Biochemist: The target is 4a-hydroxytetrahydrobiopterin dehydratase from Leptospira: MSANRPQALTPTELEEVLKKLTQWKIVTENQIQKLARELRFKDFKEAFVFLNKVAEISEKFDHHAEIYNTYNFVRILLYTHTKTKITDLDREVAEEIEKLI

The starting nanobody, numbered sequentially along its chain, is: QVQLVESGGGLVQAGGSLRLSCTASGYTGGIFSMAWYRQAPGKERELVAAIFSDGATNYADSVKGRFTISRDNTKNTVSLQMDSLKPEDTAVYYCNAVVWNDDIDLVLDFWGQGTQVTVSS

Predicted structure:
């Protein structure tokens, strides 16, 4: 495989991501599109258990999401800074994160 | 310029049926999906049902077996047939479309203004 990774997802690939990861959506911030996941946990401790597992995934892939947390609420945003786009790396990390839920 | 026009809401007795309709116009490029969301007072907006460009569907667990989403590709109309309605289905229902705009290479979502559905016991 000599692909130039990470690669921006095509429209067809983005559609498949949204179909497979039904609780994820695309958001736009300052004209940059990102994969977004929002979650509410039982309490702050449960939210942080989840966030620690996200940290493990992030270190494994050397790819780190934007994370927002207040009490039991968590928002995860994924895109690839060097491409300013959603890439196959973002999809892979999102798939691993969704397995934690 | 994308417009979503909803219709079909109203008041119905528990156990009854309603059919919501939503027509999309003014878009360019392709539609990834159309969906219905609902929001009850004091609650967050939640997905009810979605239909994708290939016809695949997704339903909230709370409505499976009672609601059916369908799409008329010739009119870009999505419908939600709601059967066996319960008081807890009372909400404002919003049509949503997720569109890939080829001209600017962005995926955008658009929302209707909402239609009230009220189910009395």
């Amino acid at each position: 495989m000599s692909a130039n990774r990470p690669q921006a997802l095509t429209p067809t690939e983005l559609e498949e991501v949204l179909k497979k990861l039904t609780q994820w959506k695309i958001v736009t911030e300052n004209q940059i599109q990102k994969l977004a996941r929002e979650l509410r946990f039982k309490d702050f401790k449960e939210a942080f258990v989840f966030l620690n597992k996200v940290a493990e995934i992030s270190e494994k892939f050397d790819h780190h999401a934007e994370i927002y947390n207040t009490y039991n609420f968590v928002r995860i945003l994924l895109y690839t800074h060097t491409k300013t786009k959603i890439t196959d790396l973002d999809r892979e990390v999102a798939e691993e994160i969704e397995k934690l839920i | 310029q994308v417009q979503l026009v909803e219709s079909g809401g109203g008041l119905v007795q528990a156990g009854g049926s309603l059919r919501l309709s939503c027509t999309a116009s003014g878009y360019t490029g392709g539609i990834f999906s159309m969906a219905w969301y609902r929001q009850a007072p004091g609650k967050e907006r939640e997905l009810v049902a979605a239909i994708f460009s290939d016809g695949a569907t997704n339903y909230a667990d709370s409505v499976k077996g009672r609601f059916t989403i369908s799409r008329d590709n010739t009119k870009n109309t999505v419908s939600l047939q709601m059967d066996s309605l319960k008081p807890e289905d009372t909400a404002v229902y919003y049509c949503n479309a997720v569109v890939w705009n080829d001209d600017i290479d962005l995926v955008l979502d658009f929302w209707g203004q909402g239609t009230q559905v009220t189910v009395s016991s």

Structural biologist: The structures here are models, so every effect on binding is a prediction rather than a measurement.

Biochemist: With the starting nanobody as the reference, what comes of changing its serine 53 to tyrosine and tryptophan 100 to phenylalanine?

Structural biologist: The mutant ranks far worse. In the reference, Ser53 in CDR2 hydrogen-bonds to Glu15 on a target helix, and Trp100 in CDR3 rests against the target's Pro11. The mutant has no reliable placement on the target, and this pair alone cannot show which replacement is responsible.

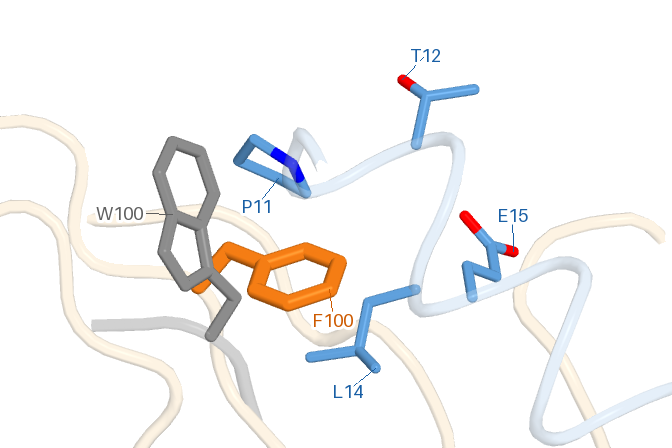
Tryptophan 100 to phenylalanine near target Pro11, Thr12, Leu14 and Glu15, with the old side chain gray, the new one orange and target residues blue. These views use one predicted model apiece and draw its polar contacts as dashes; only those that persist from model to model count as bonds in the text.

Biochemist: What about alanine 56 to aspartate, in CDR2?

Structural biologist: Predicted binding is essentially unchanged. Alanine only grazes the target's Lys19, while aspartate lies against it and forms a salt bridge. That lysine already pairs with the binder's Asp54, so another acid may add little. Alanine stays.

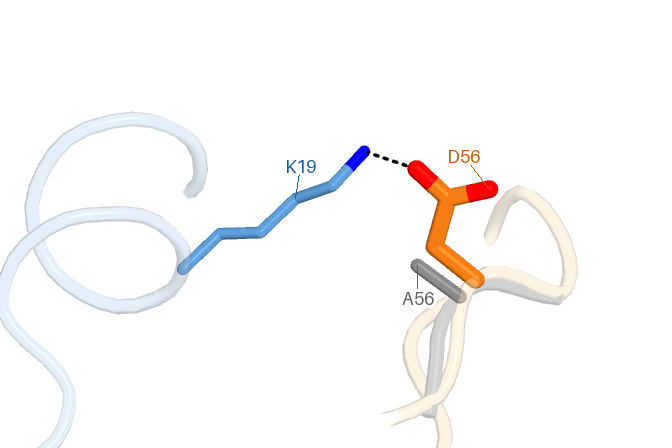
Alanine 56 to aspartate, beside target Lys19.

Biochemist: And serine 53 to tyrosine on its own?

Structural biologist: Computed binding drops sharply. Where serine hydrogen-bonds to target Glu15, tyrosine leaves the model without a dependable pose, perhaps because the ring cannot fit so close to the helix. This replacement is enough to account for the earlier double mutant, leaving the effect of Phe100 unknown.

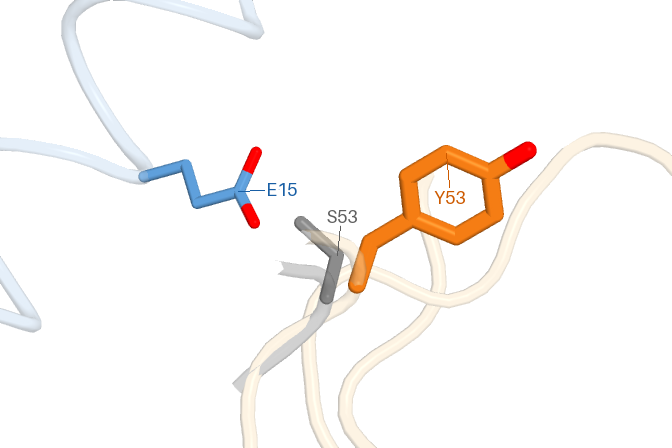
Serine 53 to tyrosine, with target Glu15.

Biochemist: Suppose asparagine 58 goes to arginine, together with aspartate 109 to glutamate?

Structural biologist: That pair is predicted to improve binding. In CDR2, Arg58 keeps asparagine's contact with Thr22 in a target loop and reaches far enough to hydrogen-bond to the backbone of target Lys19. The binder's Phe32 also gains contact with target Leu18. Neither acid at CDR3 position 109 has a consistent partner in these models. The arginine offers the more visible explanation, but the effects are not separated. Both replacements enter the reference.

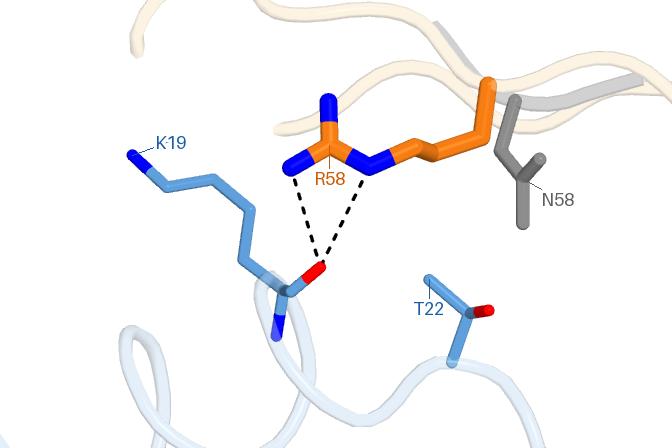
Asparagine 58 to arginine, with target Lys19 and Thr22.

Biochemist: How does phenylalanine 52 to leucine fare?

Structural biologist: It comes out far behind in the prediction. This CDR2 ring lies against target Lys19, and with leucine the complex cannot be modelled with confidence. A flat aromatic face may support the lysine's long hydrocarbon stem better than a branched side chain does.

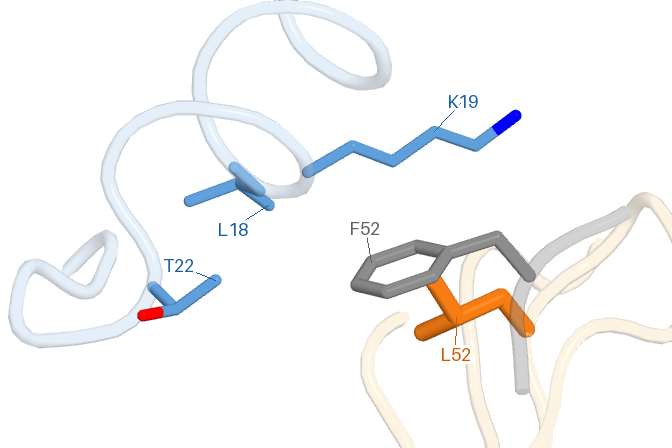
Phenylalanine 52 to leucine, near target Leu18, Lys19 and Thr22.

Biochemist: What happens with phenylalanine 32 to tyrosine plus arginine 58 to lysine?

Structural biologist: Predicted binding is reduced. Phe32, in CDR1, covers the target's Pro11, Leu14, Glu15 and Leu18. Tyrosine hydrogen-bonds to the Pro11 backbone and stays against Glu15 and Leu18, but no longer nestles against Pro11 and Leu14. Lys58 still touches target Thr22 but loses the hydrogen bond to the Lys19 backbone. Either change could be costly.

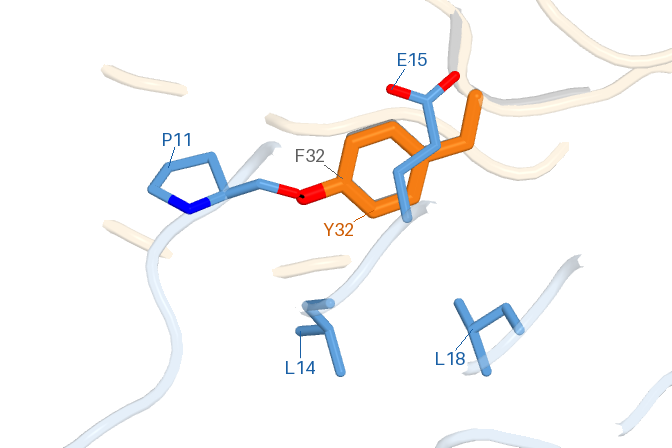
Phenylalanine 32 to tyrosine, with target Pro11, Leu14, Glu15 and Leu18.

Biochemist: And phenylalanine 32 to leucine?

Structural biologist: This ranks much worse. The ring's broad contact with the target helix, from Pro11 to Leu18, gives way to an uncertain pose. Leucine is hydrophobic too, so the position seems to depend on shape or reach as well.

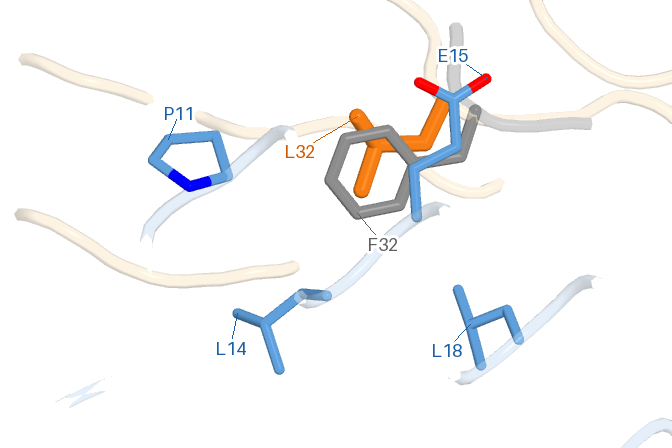
Phenylalanine 32 to leucine, facing target Pro11, Leu14, Glu15 and Leu18.

Biochemist: What does serine 53 to proline do?

Structural biologist: It is predicted to impair binding severely. Proline touches target Glu15, but serine's hydrogen bond is gone. With neither a hydroxyl nor a backbone NH, proline has nothing to donate to the carboxylate, and it may also distort CDR2.

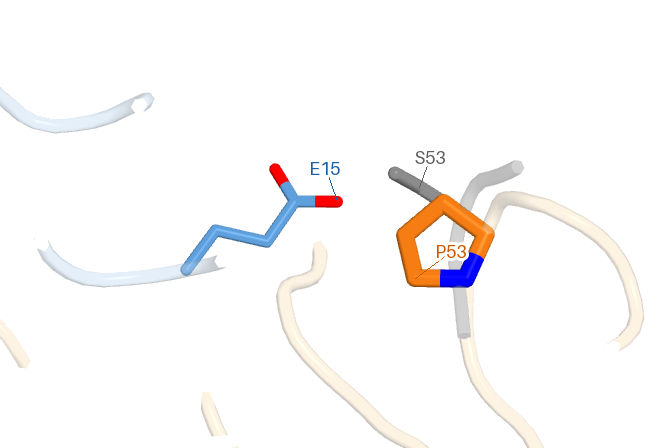
Serine 53 to proline, beside target Glu15.

Biochemist: How about serine 53 to threonine?

Structural biologist: The mutant comes out behind in the prediction, though by less than proline or tyrosine. Threonine keeps the hydrogen bond to target Glu15, adds another involving backbone, and presses against that residue. Those contacts do not explain the decline; possibly the extra methyl crowds a tight spot.

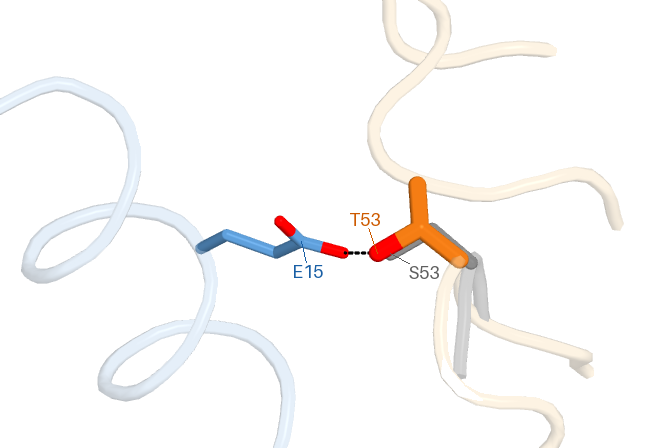
Serine 53 to threonine, next to target Glu15.

Biochemist: Where does phenylalanine 52 to serine land?

Structural biologist: Computed binding goes down. Serine still contacts target Lys19, but the binder's Arg58 loses its hydrogen bond to that residue's backbone, and framework Glu44 loses its salt bridge to target Arg40. The ring may therefore help position the whole nanobody. Why leucine fares worse than the much smaller serine is unclear.

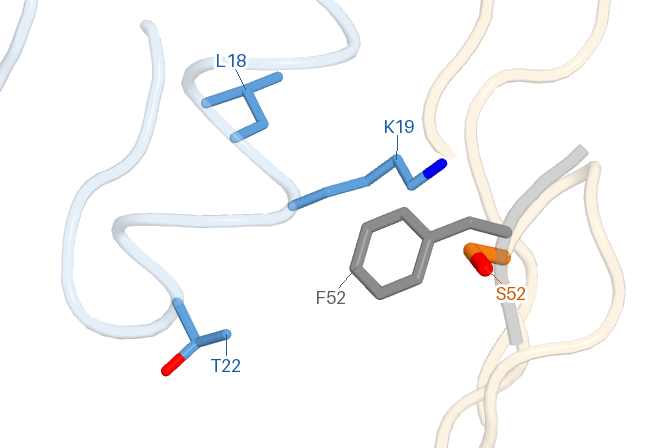
Phenylalanine 52 to serine, with target Leu18, Lys19 and Thr22.

Biochemist: In CDR3, what about leucine 106 to tyrosine?

Structural biologist: It ranks about level with the reference. Leucine rests on Gln33 in a target strand. Tyrosine preserves that contact and also lies against target Gln31, hydrogen-bonding to its backbone. The site apparently has room for a ring without rewarding it, so leucine remains.

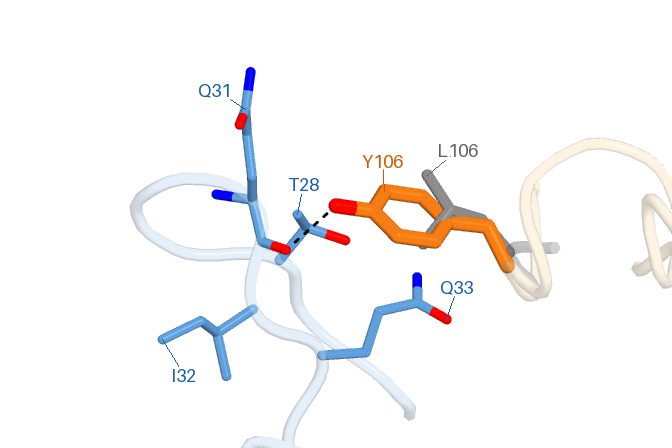
Leucine 106 to tyrosine, near target Thr28, Gln31, Ile32 and Gln33.

Biochemist: And phenylalanine 32 to methionine?

Structural biologist: Computed binding goes up. Methionine keeps the contacts with target Leu14 and Glu15 while giving up Pro11 and Leu18. Meanwhile the binder's Phe52 picks up Leu18, and its Ala56 settles against target Lys19, although its Asp54 now sits near the like-charged Glu15. A flexible, unbranched side chain may let CDR2 seat more closely on the helix. Met32 joins the reference.

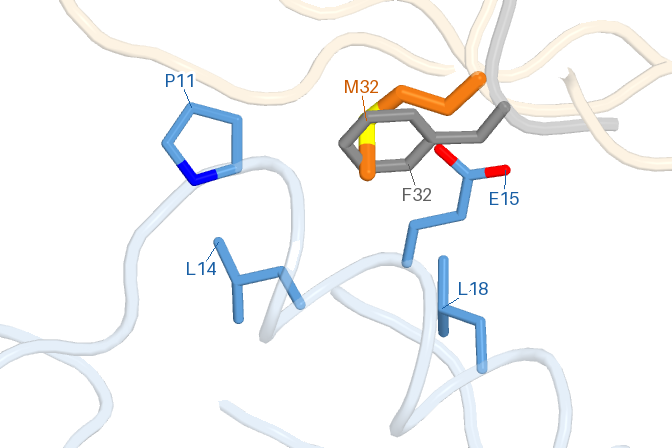
Phenylalanine 32 to methionine, with target Pro11, Leu14, Glu15 and Leu18.

Biochemist: What is the effect of aspartate 105 to valine?

Structural biologist: There is no real change in predicted binding. This CDR3 aspartate forms a salt bridge with target Lys85 in the starting model, but in the current reference it only brushes the lysine, as does valine. The charge seems dispensable, though with nothing gained Asp105 stays.

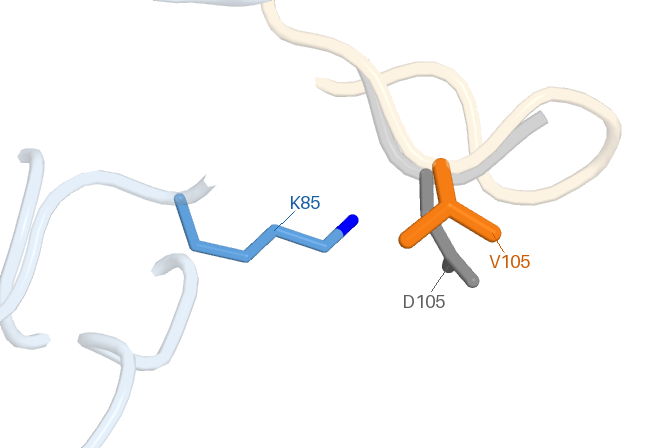
Aspartate 105 to valine, near target Lys85.

Biochemist: And glutamate 109 to arginine?

Structural biologist: Predicted binding is greatly reduced. In the current reference, Glu109 forms a salt bridge with Lys25 on a target strand. Arginine loses it and makes only glancing contact with target Lys25 and Ile26. Putting a positive charge beside the lysine probably turns attraction into repulsion.

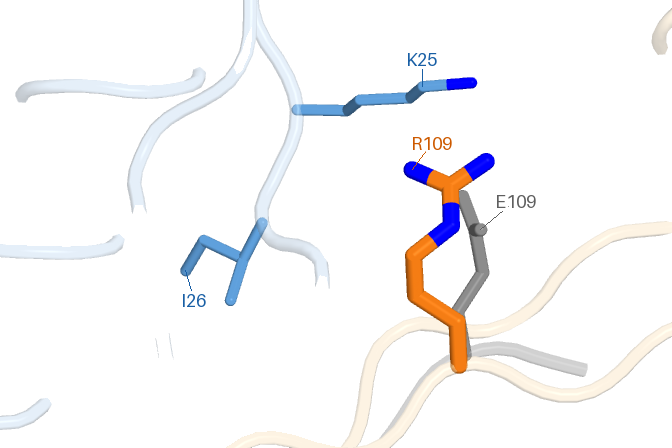
Glutamate 109 to arginine, with target Lys25 and Ile26.

Biochemist: How does aspartate 54 to glutamate compare, in CDR2?

Structural biologist: The prediction is about even. Either acid forms a salt bridge with target Lys19 while sitting near the target's negatively charged Glu15 and Glu16. Glutamate also lies along the lysine, but the binder's Ala56 loses its contact there, so the changes may cancel. Asp54 is retained.

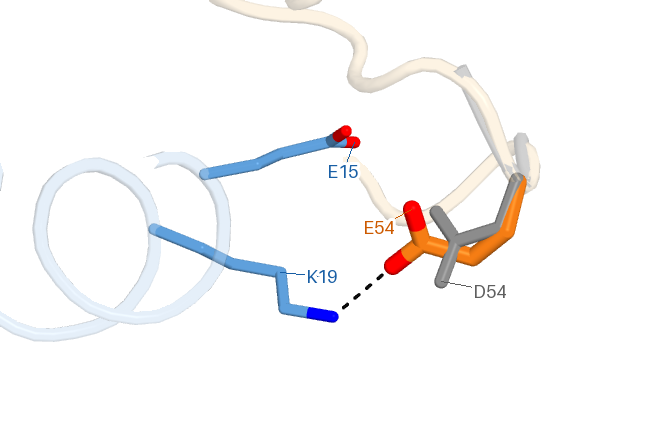
Aspartate 54 to glutamate, with target Glu15 and Lys19.

Biochemist: What if we revert methionine 32 to phenylalanine and glutamate 109 to aspartate?

Structural biologist: That ranks worse. Phenylalanine regains target Pro11 alongside Leu14 and Glu15, and the binder's Asp54 is no longer close to Glu15. The shorter Asp109, however, loses the salt bridge to target Lys25. The result agrees with methionine's earlier advantage, so it cannot tell us how much the acid's length matters.

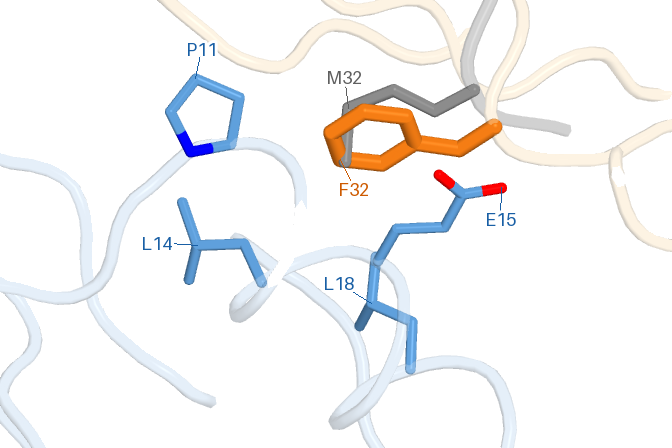
Methionine 32 to phenylalanine, facing target Pro11, Leu14, Glu15 and Leu18.

Biochemist: What about glycine 29 to serine, in CDR1?

Structural biologist: It comes out ahead in the prediction. Neither residue makes lasting contact with the target, so the interface offers no direct explanation. Serine has less backbone freedom than glycine and might steady the loop carrying Met32. The reference now includes Ser29.

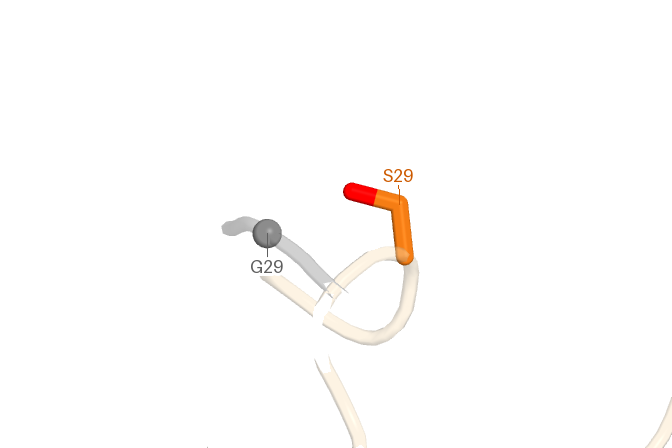
Glycine 29 to serine, with the old binder laid onto the new pose and no target residue close enough to draw.

Biochemist: And methionine 32 to isoleucine?

Structural biologist: Computed binding falls steeply. Isoleucine keeps contact with target Glu15 but loses Leu14, and the binder's Ala56 comes away from target Lys19. The binder's Trp100 now touches Leu14 and its Asp105 pairs with target Lys85, evidently without compensating. Together with leucine, this suggests that branched aliphatic side chains fit this part of the helix poorly.

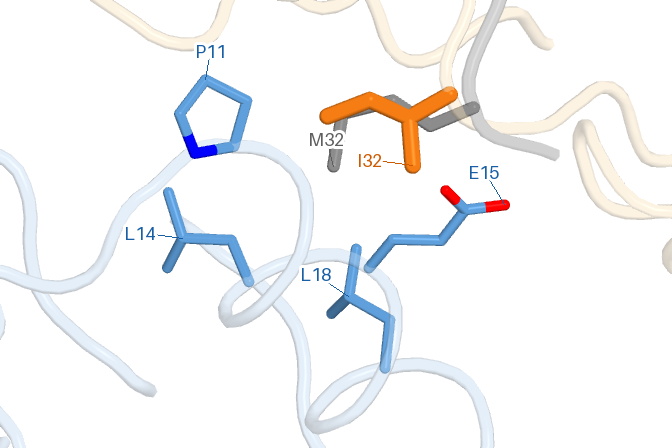
Methionine 32 to isoleucine, with target Pro11, Leu14, Glu15 and Leu18.

Biochemist: Which design is best overall?

Structural biologist: The one carrying glycine 29 to serine, phenylalanine 32 to methionine, asparagine 58 to arginine and aspartate 109 to glutamate. It ranks far better than the start, and its interface is modelled with confidence.

Its sequence is: QVQLVESGGGLVQAGGSLRLSCTASGYTSGIMSMAWYRQAPGKERELVAAIFSDGATRYADSVKGRFTISRDNTKNTVSLQMDSLKPEDTAVYYCNAVVWNDDIDLVLEFWGQGTQVTVSS

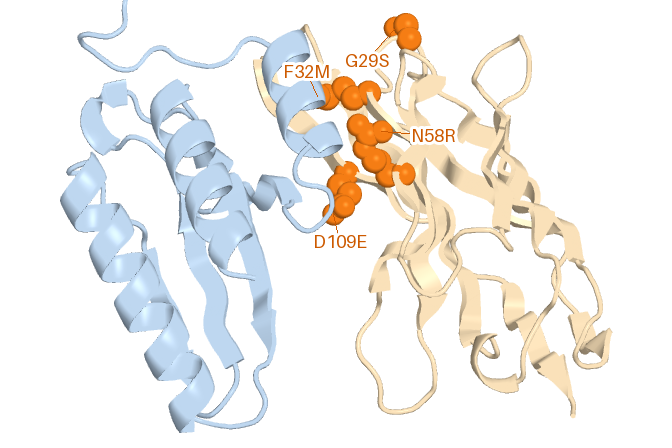
The final complex, with the target pale blue, the binder pale orange and side chains that differ from the start as orange spheres.

Biochemist: So what does this target want from a binder?

Structural biologist: The predictions favor a close fit along the target helix from Pro11 to Lys19. They prefer flexible methionine at binder position 32, against Leu14 and Glu15; an aromatic ring at 52, over Glu15, Leu18 and Lys19; and a small hydrogen-bond donor, serine, at 53 for Glu15. Either acid serves at 54 opposite Lys19, and serine is favored over glycine at 29, away from the target.

Arginine at binder position 58, reaching target Thr22 and the Lys19 backbone, and glutamate at 109 are favored as a pair, although the latter's salt bridge to Lys25 appears in only some models and not the final one. The binder's Trp100 on Pro11, Val107 on Ile26 and Gln33, and Glu44 on Arg40 complete the modelled interface, but none is varied alone. Binder positions 56, 105 and 106 tolerate the replacements tried.

The predictions argue against leucine or isoleucine at binder position 32, losing the ring at 52, anything bulkier or more rigid than serine at 53, and a positive charge at 109. On this target, added hydrogen bonds and salt bridges do not reliably improve predicted binding, and the fit against the helix appears to matter more.